Sequence edits in a nanobody designed against a Thermomicrobium protein

The target is a methylamine/aralkylamine dehydrogenase light chain C-terminal domain-containing protein from Thermomicrobium.

Target sequence: MTRLTRRTTLLGTISALATALINLLVPPLASAQLGCSDWRFCGHCGCRCTCRGGGDSTCPSGSSPGGAWYVCCRDTQGRFWLVRYRDCCRPRQPGETSCPSPLSDCPSSCACRNGCPQPHWCPTGYCAICTQTQIWATC

Starting nanobody, numbered sequentially along the chain: QVQLVETGGGLVQPGGSLRLSCTASGFTISGRPATWYRQAPGKQRELVAVIDASGSETNYTDSVRGRFTISRDNTKNMVYLQMNSLKPEDTAVYYCNVVRNGSWGQGTQVTVSS

Co-folded model of the target and the binder:
């Protein structure tokens, strides 16, 4: 599959919230309130792909893009940006019973560990290694 | 001057269709993602549909998925929203946005009523 448009594993109210991540899950806008230094973490706990050999719209070698979600984030100057988040996913290795945290060796400049929206997912059989954070539009 | 102009709105009965157009002037949409929003009176502006620079990544809010289709024509510098099976809940002012310095067009009114 060359493209994933959306994860569909969310339960009832979570499914509505995941769909509404584009609009109805716009959090109260302040990056400092999320406990992370970079305002682009407004919709994401994890490690940005820029620290893993990828970028805001590219995945590191050995991984492929998963599903995407969108959050309206407020930057440090009070401007509102629609940020597209997209996990980059690698296949699970034989014998892996669980995925390592993408945070375990993430540089602090790329990491957000708490104060963030719900965890993100890759397809079954894959592990997230980082998350793309692309500025998509204003909001 | 840099401008986004939305057209194609109007009054339509439930079940009807409309095609919205977004014309960009003063800059090129090539290389940039594009987005449609809508805003009903007294409500926050909400995201409707997104499309990446090439047109290969699209996504929709659940309430329009399967009924609306976002598309683009980079040679004409235009973004489109095909709206089928319209419902009264789709009544709103529709705005397009192409990422740059945060300017908005005036939007186009869509009204779905019997």
């Amino acid at each position: 599959m060359t493209r994933l448009t959306r994860r569909t594993t969310l339960l009832g109210t979570i499914s509505a919230l995941a769909t509404a991540l584009i609009n109805l899950l716009v959090p109260p806008l302040a990056s400092a309130q999320l406990g992370c230094s970079d305002w682009r973490f407004c919709g994401h706990c994890g490690c940005r792909c820029t620290c893993r050999g990828g970028g805001d719209s590219t995945c590191p070698s050995g991984s492929s893009p998963g599903g995407a979600w969108y959050v309206c984030c407020r930057d440090t100057q009070g401007r509102f940006w629609l940020v597209r988040y997209r996990d980059c996913c690698r296949p699970r290795q034989p014998g892996e019973t669980s995925c390592p945290s993408p945070l375990s060796d993430c540089p602090s400049s790329c990491a957000c560990r708490n104060g963030c929206p719900q965890p993100h997912w890759c397809p079954t059989g894959y592990c997230a290694i980082c998350t793309q954070t692309q500025i998509w539009a204003t909001c | 001057q840099v401008q986004l102009v939305e057209t194609g709105g109007g009054l339509v009965q439930p079940g009807g269709s409309l095609r919205l157009s977004c014309t960009a002037s003063g800059f090129t949409i090539s290389g940039r993602p594009a987005t449609w929003y809508r805003q009903a009176p007294g409500k926050q502006r909400e995201l409707v549909a997104v499309i990446d620079a090439s047109g290969s990544e699209t996504n929709y809010t659940d309430s329009v998925r399967g009924r609306f289709t976002i598309s683009r024509d980079n040679t004409k510098n235009m973004v489109y929203l095909q709206m089928n099976s319209l419902k009264p809940e789709d009544t709103a002012v529709y705005y397009c946005n192409v990422v740059r310095n945060g300017s908005w067009g005036q939007g186009t009114q869509v009204t779905v009523s019997s």

All structures and effects on binding are inferred from computer predictions, not measured.

The first mutant combines N59G and N97R. The binder's N59, in CDR2, grazes target A68 and Y70, while its N97, in CDR3, hydrogen-bonds to the side chain and backbone of target T138. The pair is predicted to weaken binding sharply, so the starting design remains the baseline. No reliable pose emerges. Arginine may be too long to reproduce asparagine's hydrogen bonds, although the glycine could also contribute.

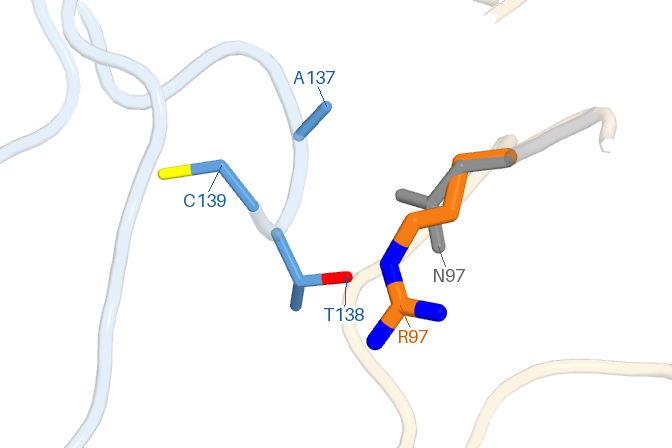
N97R overlaid on the baseline pose near target A137, T138 and C139, with the old side chain gray, the new one orange and target residues blue. Here and below, any dashes link polar atoms that lie close in one sampled model; the description keeps to bonds found in a majority of the models.

P33W and V50M alter a CDR1 proline that rests on target W136 and a CDR2 valine that lies against target Y70 and W136. Predicted binding is far weaker, and the model cannot place the binder with confidence. Both replacements are larger and may crowd W136.

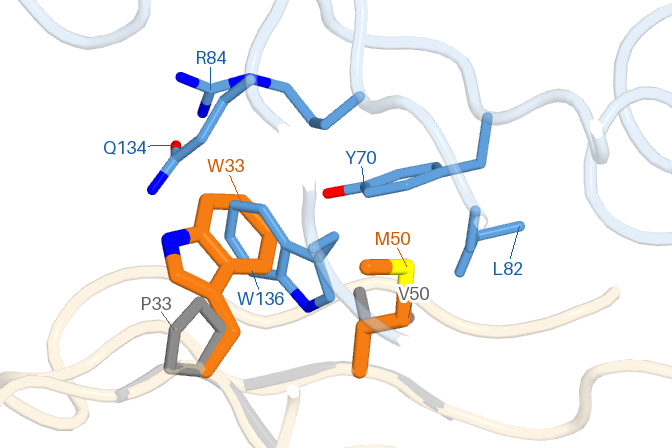
P33W and V50M overlaid on the baseline pose near target Y70 and W136.

R100H and N101K change neighboring CDR3 residues, neither of which has a steady contact with the target. This mutant is predicted to strengthen binding and becomes the baseline. The new side chains also lack steady contacts, but the pose shifts and binder N97 gains packing against target T138. An indirect effect on the loop is possible, though the contacts do not show which edit matters or why.

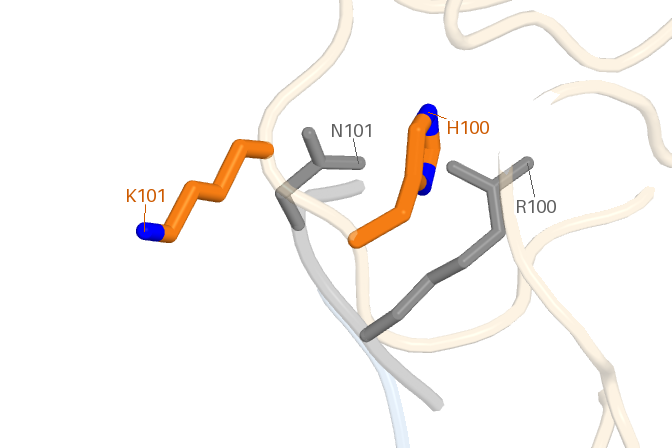
R100H and N101K, with no target residue close enough to draw.

The next mutant pairs V50A with I51F in CDR2. The valine sits against target Y70 and W136, whereas the isoleucine only brushes W136. A large loss of binding is predicted, with no dependable pose. Alanine would cover less of the aromatic rings, and phenylalanine might disturb the binder's own packing.

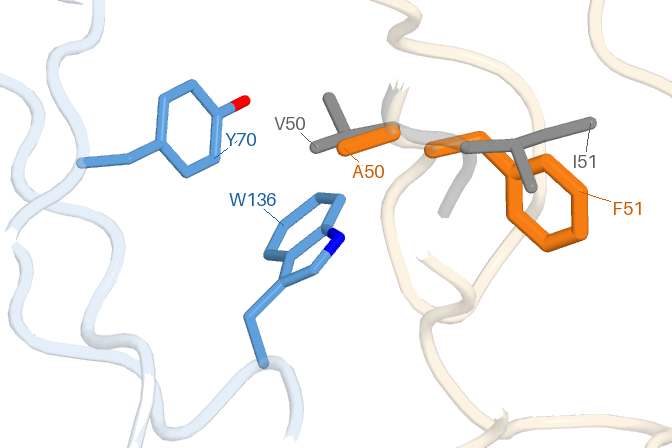
V50A and I51F overlaid on the baseline pose beside target Y70 and W136.

E57D and N59L also fall in CDR2. Binder E57 forms salt bridges with target R84 and R86 and leans on W136, while binder N59 lightly touches target T19, A68 and Y70. Together the edits are predicted to weaken binding greatly and leave the pose uncertain. Aspartate keeps the negative charge but is one carbon shorter, so it may not reach the arginines. The leucine's share is unknown.

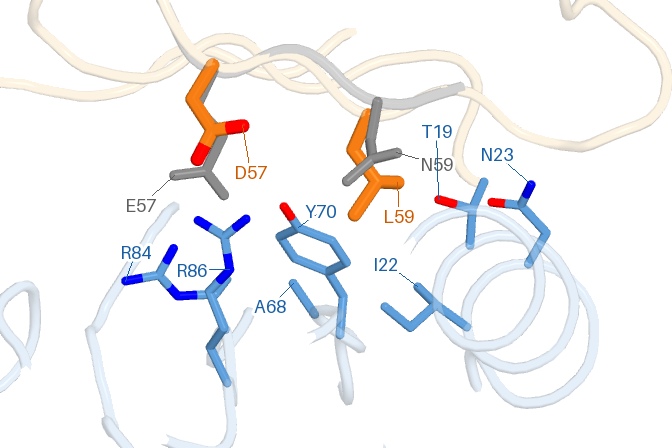
E57D and N59L overlaid on the baseline pose near target A68, Y70, R84 and R86.

D52S and N97I replace a CDR2 aspartate lying against target W136 and the asparagine that packs on target A137 and T138 and hydrogen-bonds to the latter. Modelled binding falls steeply, and no credible complex results. Isoleucine has no side-chain donor or acceptor, so lost hydrogen bonds to T138 are a plausible cause.

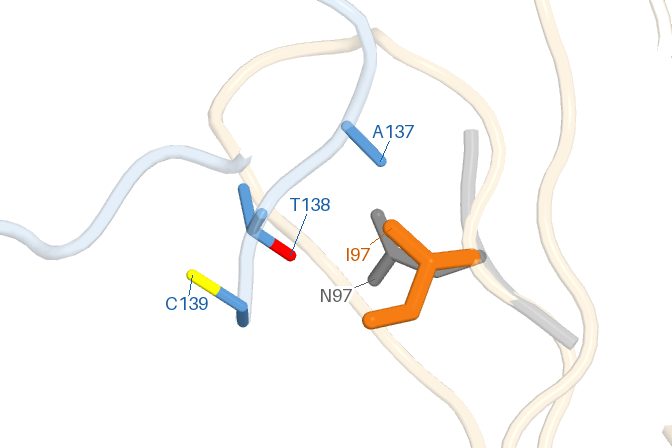
N97I overlaid on the baseline pose near target A137, T138 and C139.

P33V is then combined with E57D. The proline contacts target W136, as does the glutamate, which also pairs with target R84 and R86. The predicted result is much weaker binding, without a settled pose. E57D has now fared poorly with different partners, which supports a need for glutamate's reach without proving it.

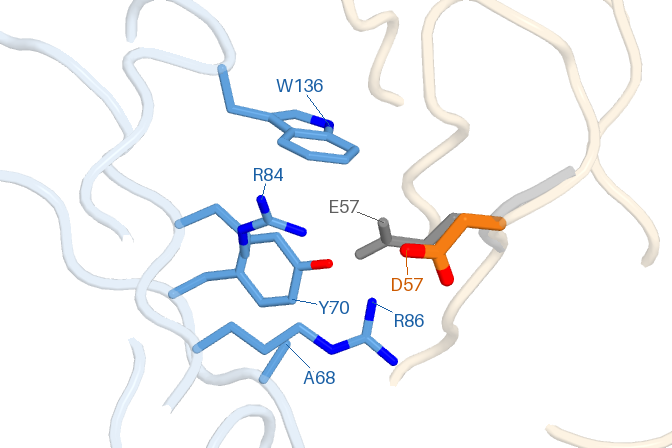
E57D overlaid on the baseline pose near target R84, R86 and W136.

Another mutant joins D52S to V99I. Binder D52 lies against target W136, and binder V99, in CDR3, against target W81 and A137. These edits are predicted to strengthen binding, and both enter the baseline alongside R100H and N101K. In a shifted pose, S52 still touches W136, and I99 adds target I135 and W136 to the valine's contacts, although binder N97 no longer packs on A137. Isoleucine's extra carbon probably fills this hydrophobic patch better, and serine removes a charge beside an aromatic ring. Neither edit is isolated, but serine's acceptance here points to N97I as the likelier problem in the earlier pairing.

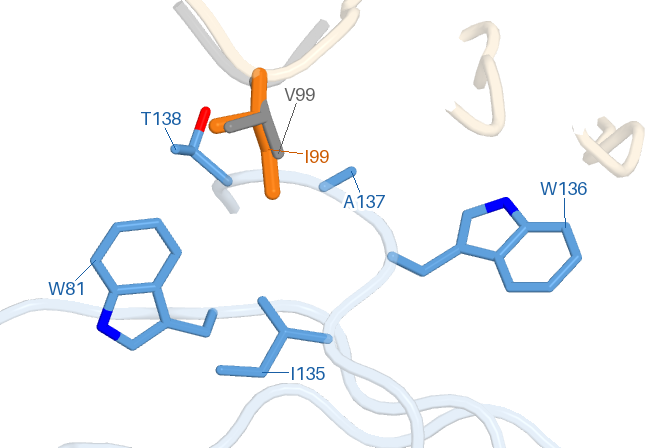
V99I among target W81, I135, W136, A137 and T138.

N97Q and I99L are conservative CDR3 edits. The asparagine packs and hydrogen-bonds at target T138, and the isoleucine lies against target W81, I135, W136 and A137. The combination is predicted to weaken binding substantially. L99 keeps the same partners, but the pose shifts and Q97 retains only the side-chain hydrogen bond to T138, losing the backbone bond and the packing. The binder's framework residue W104 also leaves T138. Glutamine's extra length probably spoils the fit, though leucine's different branching may contribute.

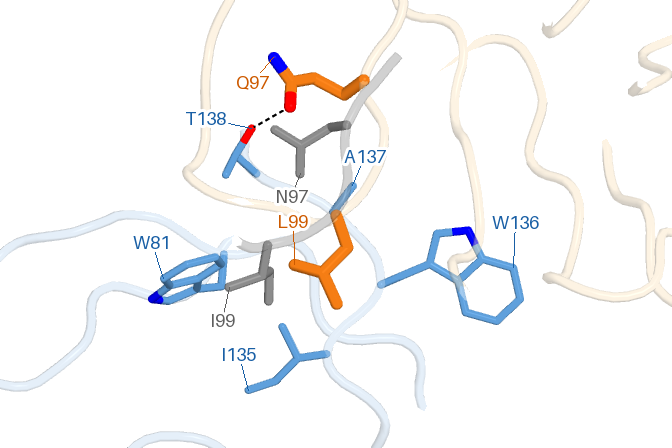
N97Q and I99L beside target W81, I135, W136, A137 and T138.

V50M returns with S52P. Both original residues touch target W136, and the valine also meets target Y70. Binding is predicted to be far weaker, with no trustworthy pose. Methionine may fit poorly against the rings, while proline removes a backbone donor and could distort CDR2.

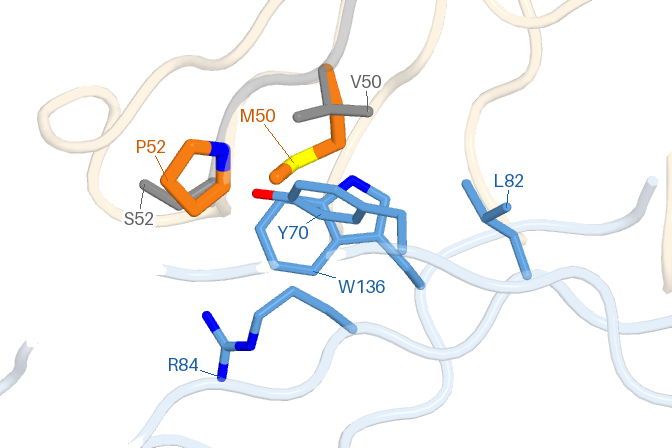
V50M and S52P overlaid on the baseline pose near target Y70 and W136.

T35M and I99R replace a CDR1 threonine that hydrogen-bonds to target W136 and the isoleucine on the patch formed by target W81 and I135 to A137. The model predicts a severe weakening of binding and finds no convincing placement. Methionine lacks threonine's hydroxyl, and arginine brings charge to a nonpolar surface, so either could be responsible.

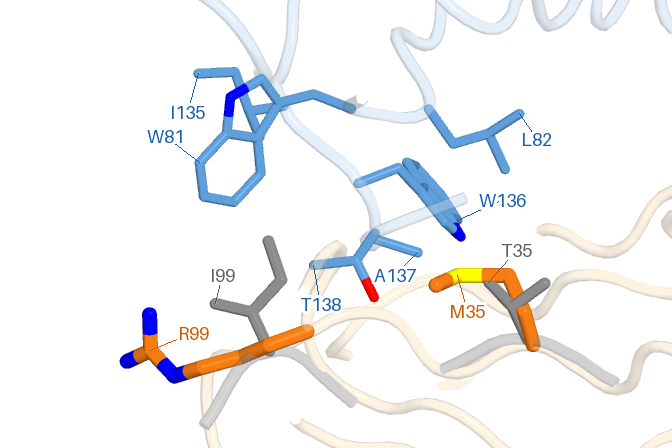
T35M and I99R overlaid on the baseline pose near target W81, I135, W136 and A137.

S52F and E57Q alter CDR2 residues that both touch target W136. In this baseline, the glutamate also hydrogen-bonds to target Y70, packs on R86 and forms salt bridges with R84 and R86. Predicted binding drops heavily, and the pose is unresolved. Glutamine has the length of glutamate but not its charge, and phenylalanine may be too bulky beside W136.

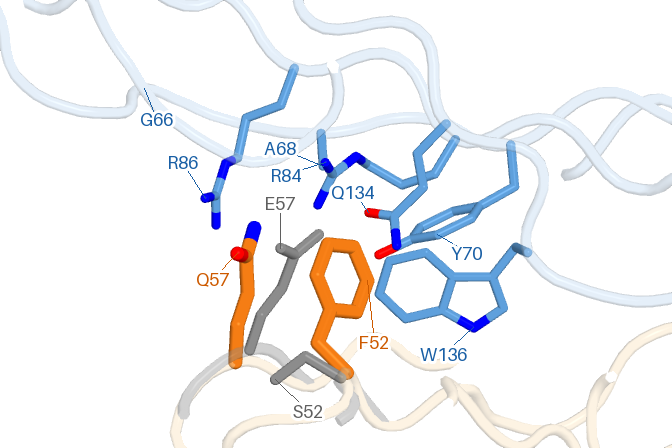
S52F and E57Q overlaid on the baseline pose near target Y70, R84, R86 and W136.

E57S and I99M change the binder's partner for target R84 and R86 together with its hydrophobic contact at target W81 and I135 to A137. This pair is predicted to weaken binding by a wide margin. The binder adopts a different pose, with S57 just grazing target C139 and M99 lying against target V71. Losing the salt bridges while reshaping position 99 probably leaves too little to hold the previous orientation.

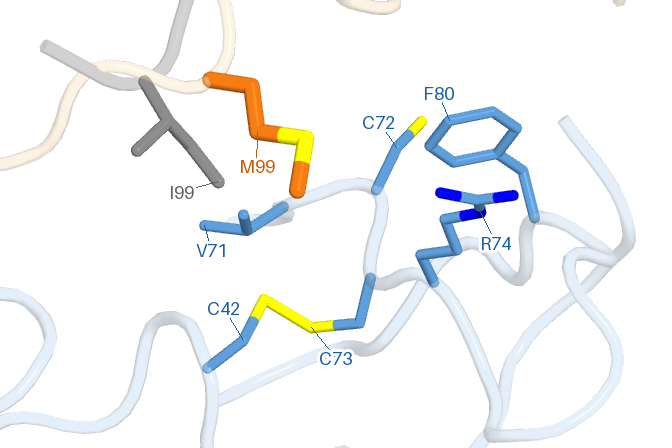
I99M near target V71, C72 and C73, with the old binder overlaid on the new pose.

N59K and I99T follow. Binder N59 now packs against target Y70, and binder I99 covers target W81 and I135 to A137. Much weaker binding is predicted, and no firm pose is found. Threonine keeps isoleucine's branching but is smaller and polar, which likely suits this patch poorly. Lysine also adds positive charge to a loop that faces target arginines.

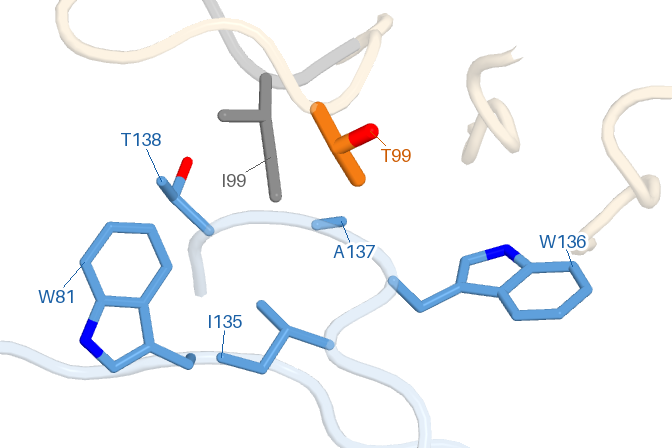
I99T overlaid on the baseline pose near target W81, I135, W136 and A137.

P33Q and V50I revisit the proline on target W136 and the valine on target Y70 and W136. The edits are predicted to weaken binding markedly, with no well-defined complex. Isoleucine is only a little larger than valine, so either the space is tight or the loss of proline's compact, rigid ring dominates.

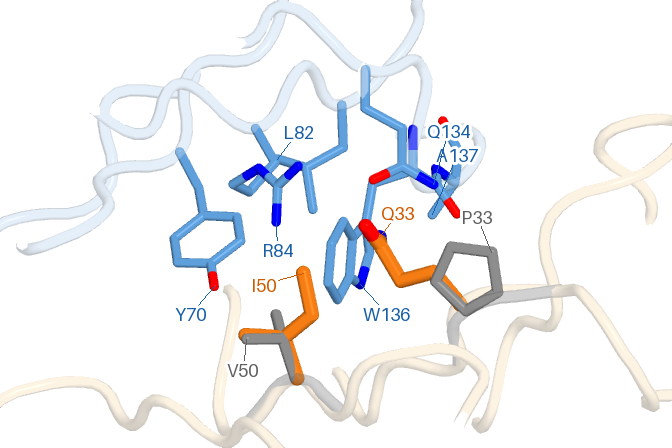
P33Q and V50I overlaid on the baseline pose near target Y70 and W136.

P33D and N59Y change the binder's contacts with target W136 and Y70, respectively. Computed binding is far weaker, and the binder's position is again uncertain. Aspartate would put a charge against the tryptophan ring, and tyrosine may not fit beside Y70.

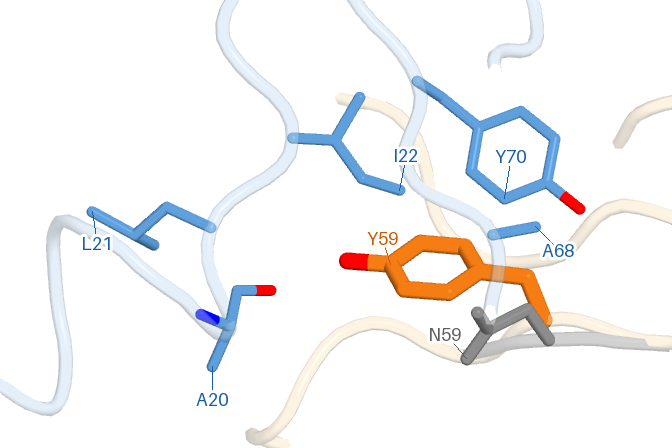
N59Y overlaid on the baseline pose near target A68 and Y70.

V50L and N59D replace residues that both lie against target Y70, the valine also touching W136. This mutant is predicted to weaken binding, though less severely than the other rejected mutants, and the baseline stands. L50 keeps both aromatic contacts, but D59 only skims Y70. As the pose shifts, binder E57 loses its hydrogen bond to Y70 and binder I99 loses contact with target I135. The larger leucine may nudge the binder out of position, but the aspartate's effect cannot be separated.

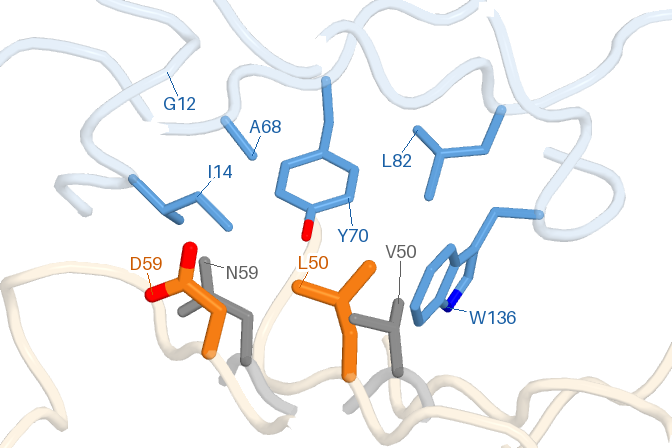
V50L and N59D near target Y70, L82 and W136.

The best design carries D52S, V99I, R100H and N101K. It is predicted to bind far more strongly than the starting nanobody, with moderate confidence in the modelled interface.

Final sequence: QVQLVETGGGLVQPGGSLRLSCTASGFTISGRPATWYRQAPGKQRELVAVISASGSETNYTDSVRGRFTISRDNTKNMVYLQMNSLKPEDTAVYYCNVIHKGSWGQGTQVTVSS

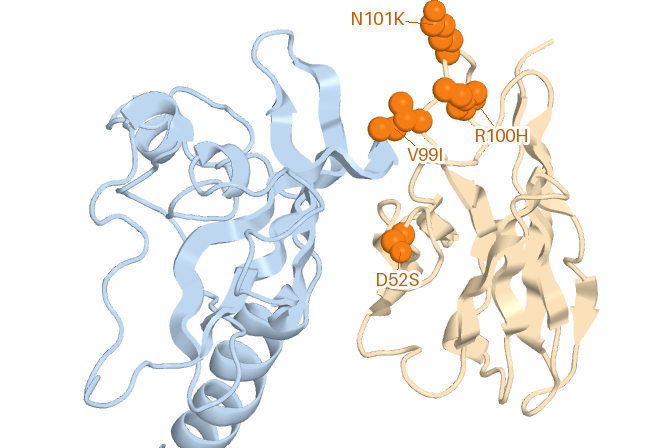
The final complex, with the target pale blue, the binder pale orange and side chains that differ from the start shown as orange spheres.

The predictions favor a binder that fits closely around the target's C-terminal stretch, I135 to C139, and nearby Y70. Target W136 is central: binder P33, V50 and S52 surround it with compact side chains, while T35 and the backbone of A34 hydrogen-bond to it. Binder L47, V50 and N59 cover target Y70. Position 57 appears to need glutamate's charge and length to reach target R84 and R86. Position 97 favors the short amide of asparagine at target T138, with framework Y37 and W104 holding T138 and C139. Position 99 favors a branched hydrophobic side chain, best supplied here by isoleucine. H100 and K101 are favored as a pair despite lacking steady contacts.

The predictions argue against added bulk at binder positions 33, 50 and 52, less bulk at 50, a shorter or neutral residue at 57, replacement of T35, N59 or N97, and polar or charged residues at 99. Because every mutant carries two edits, these preferences for individual positions remain inferences.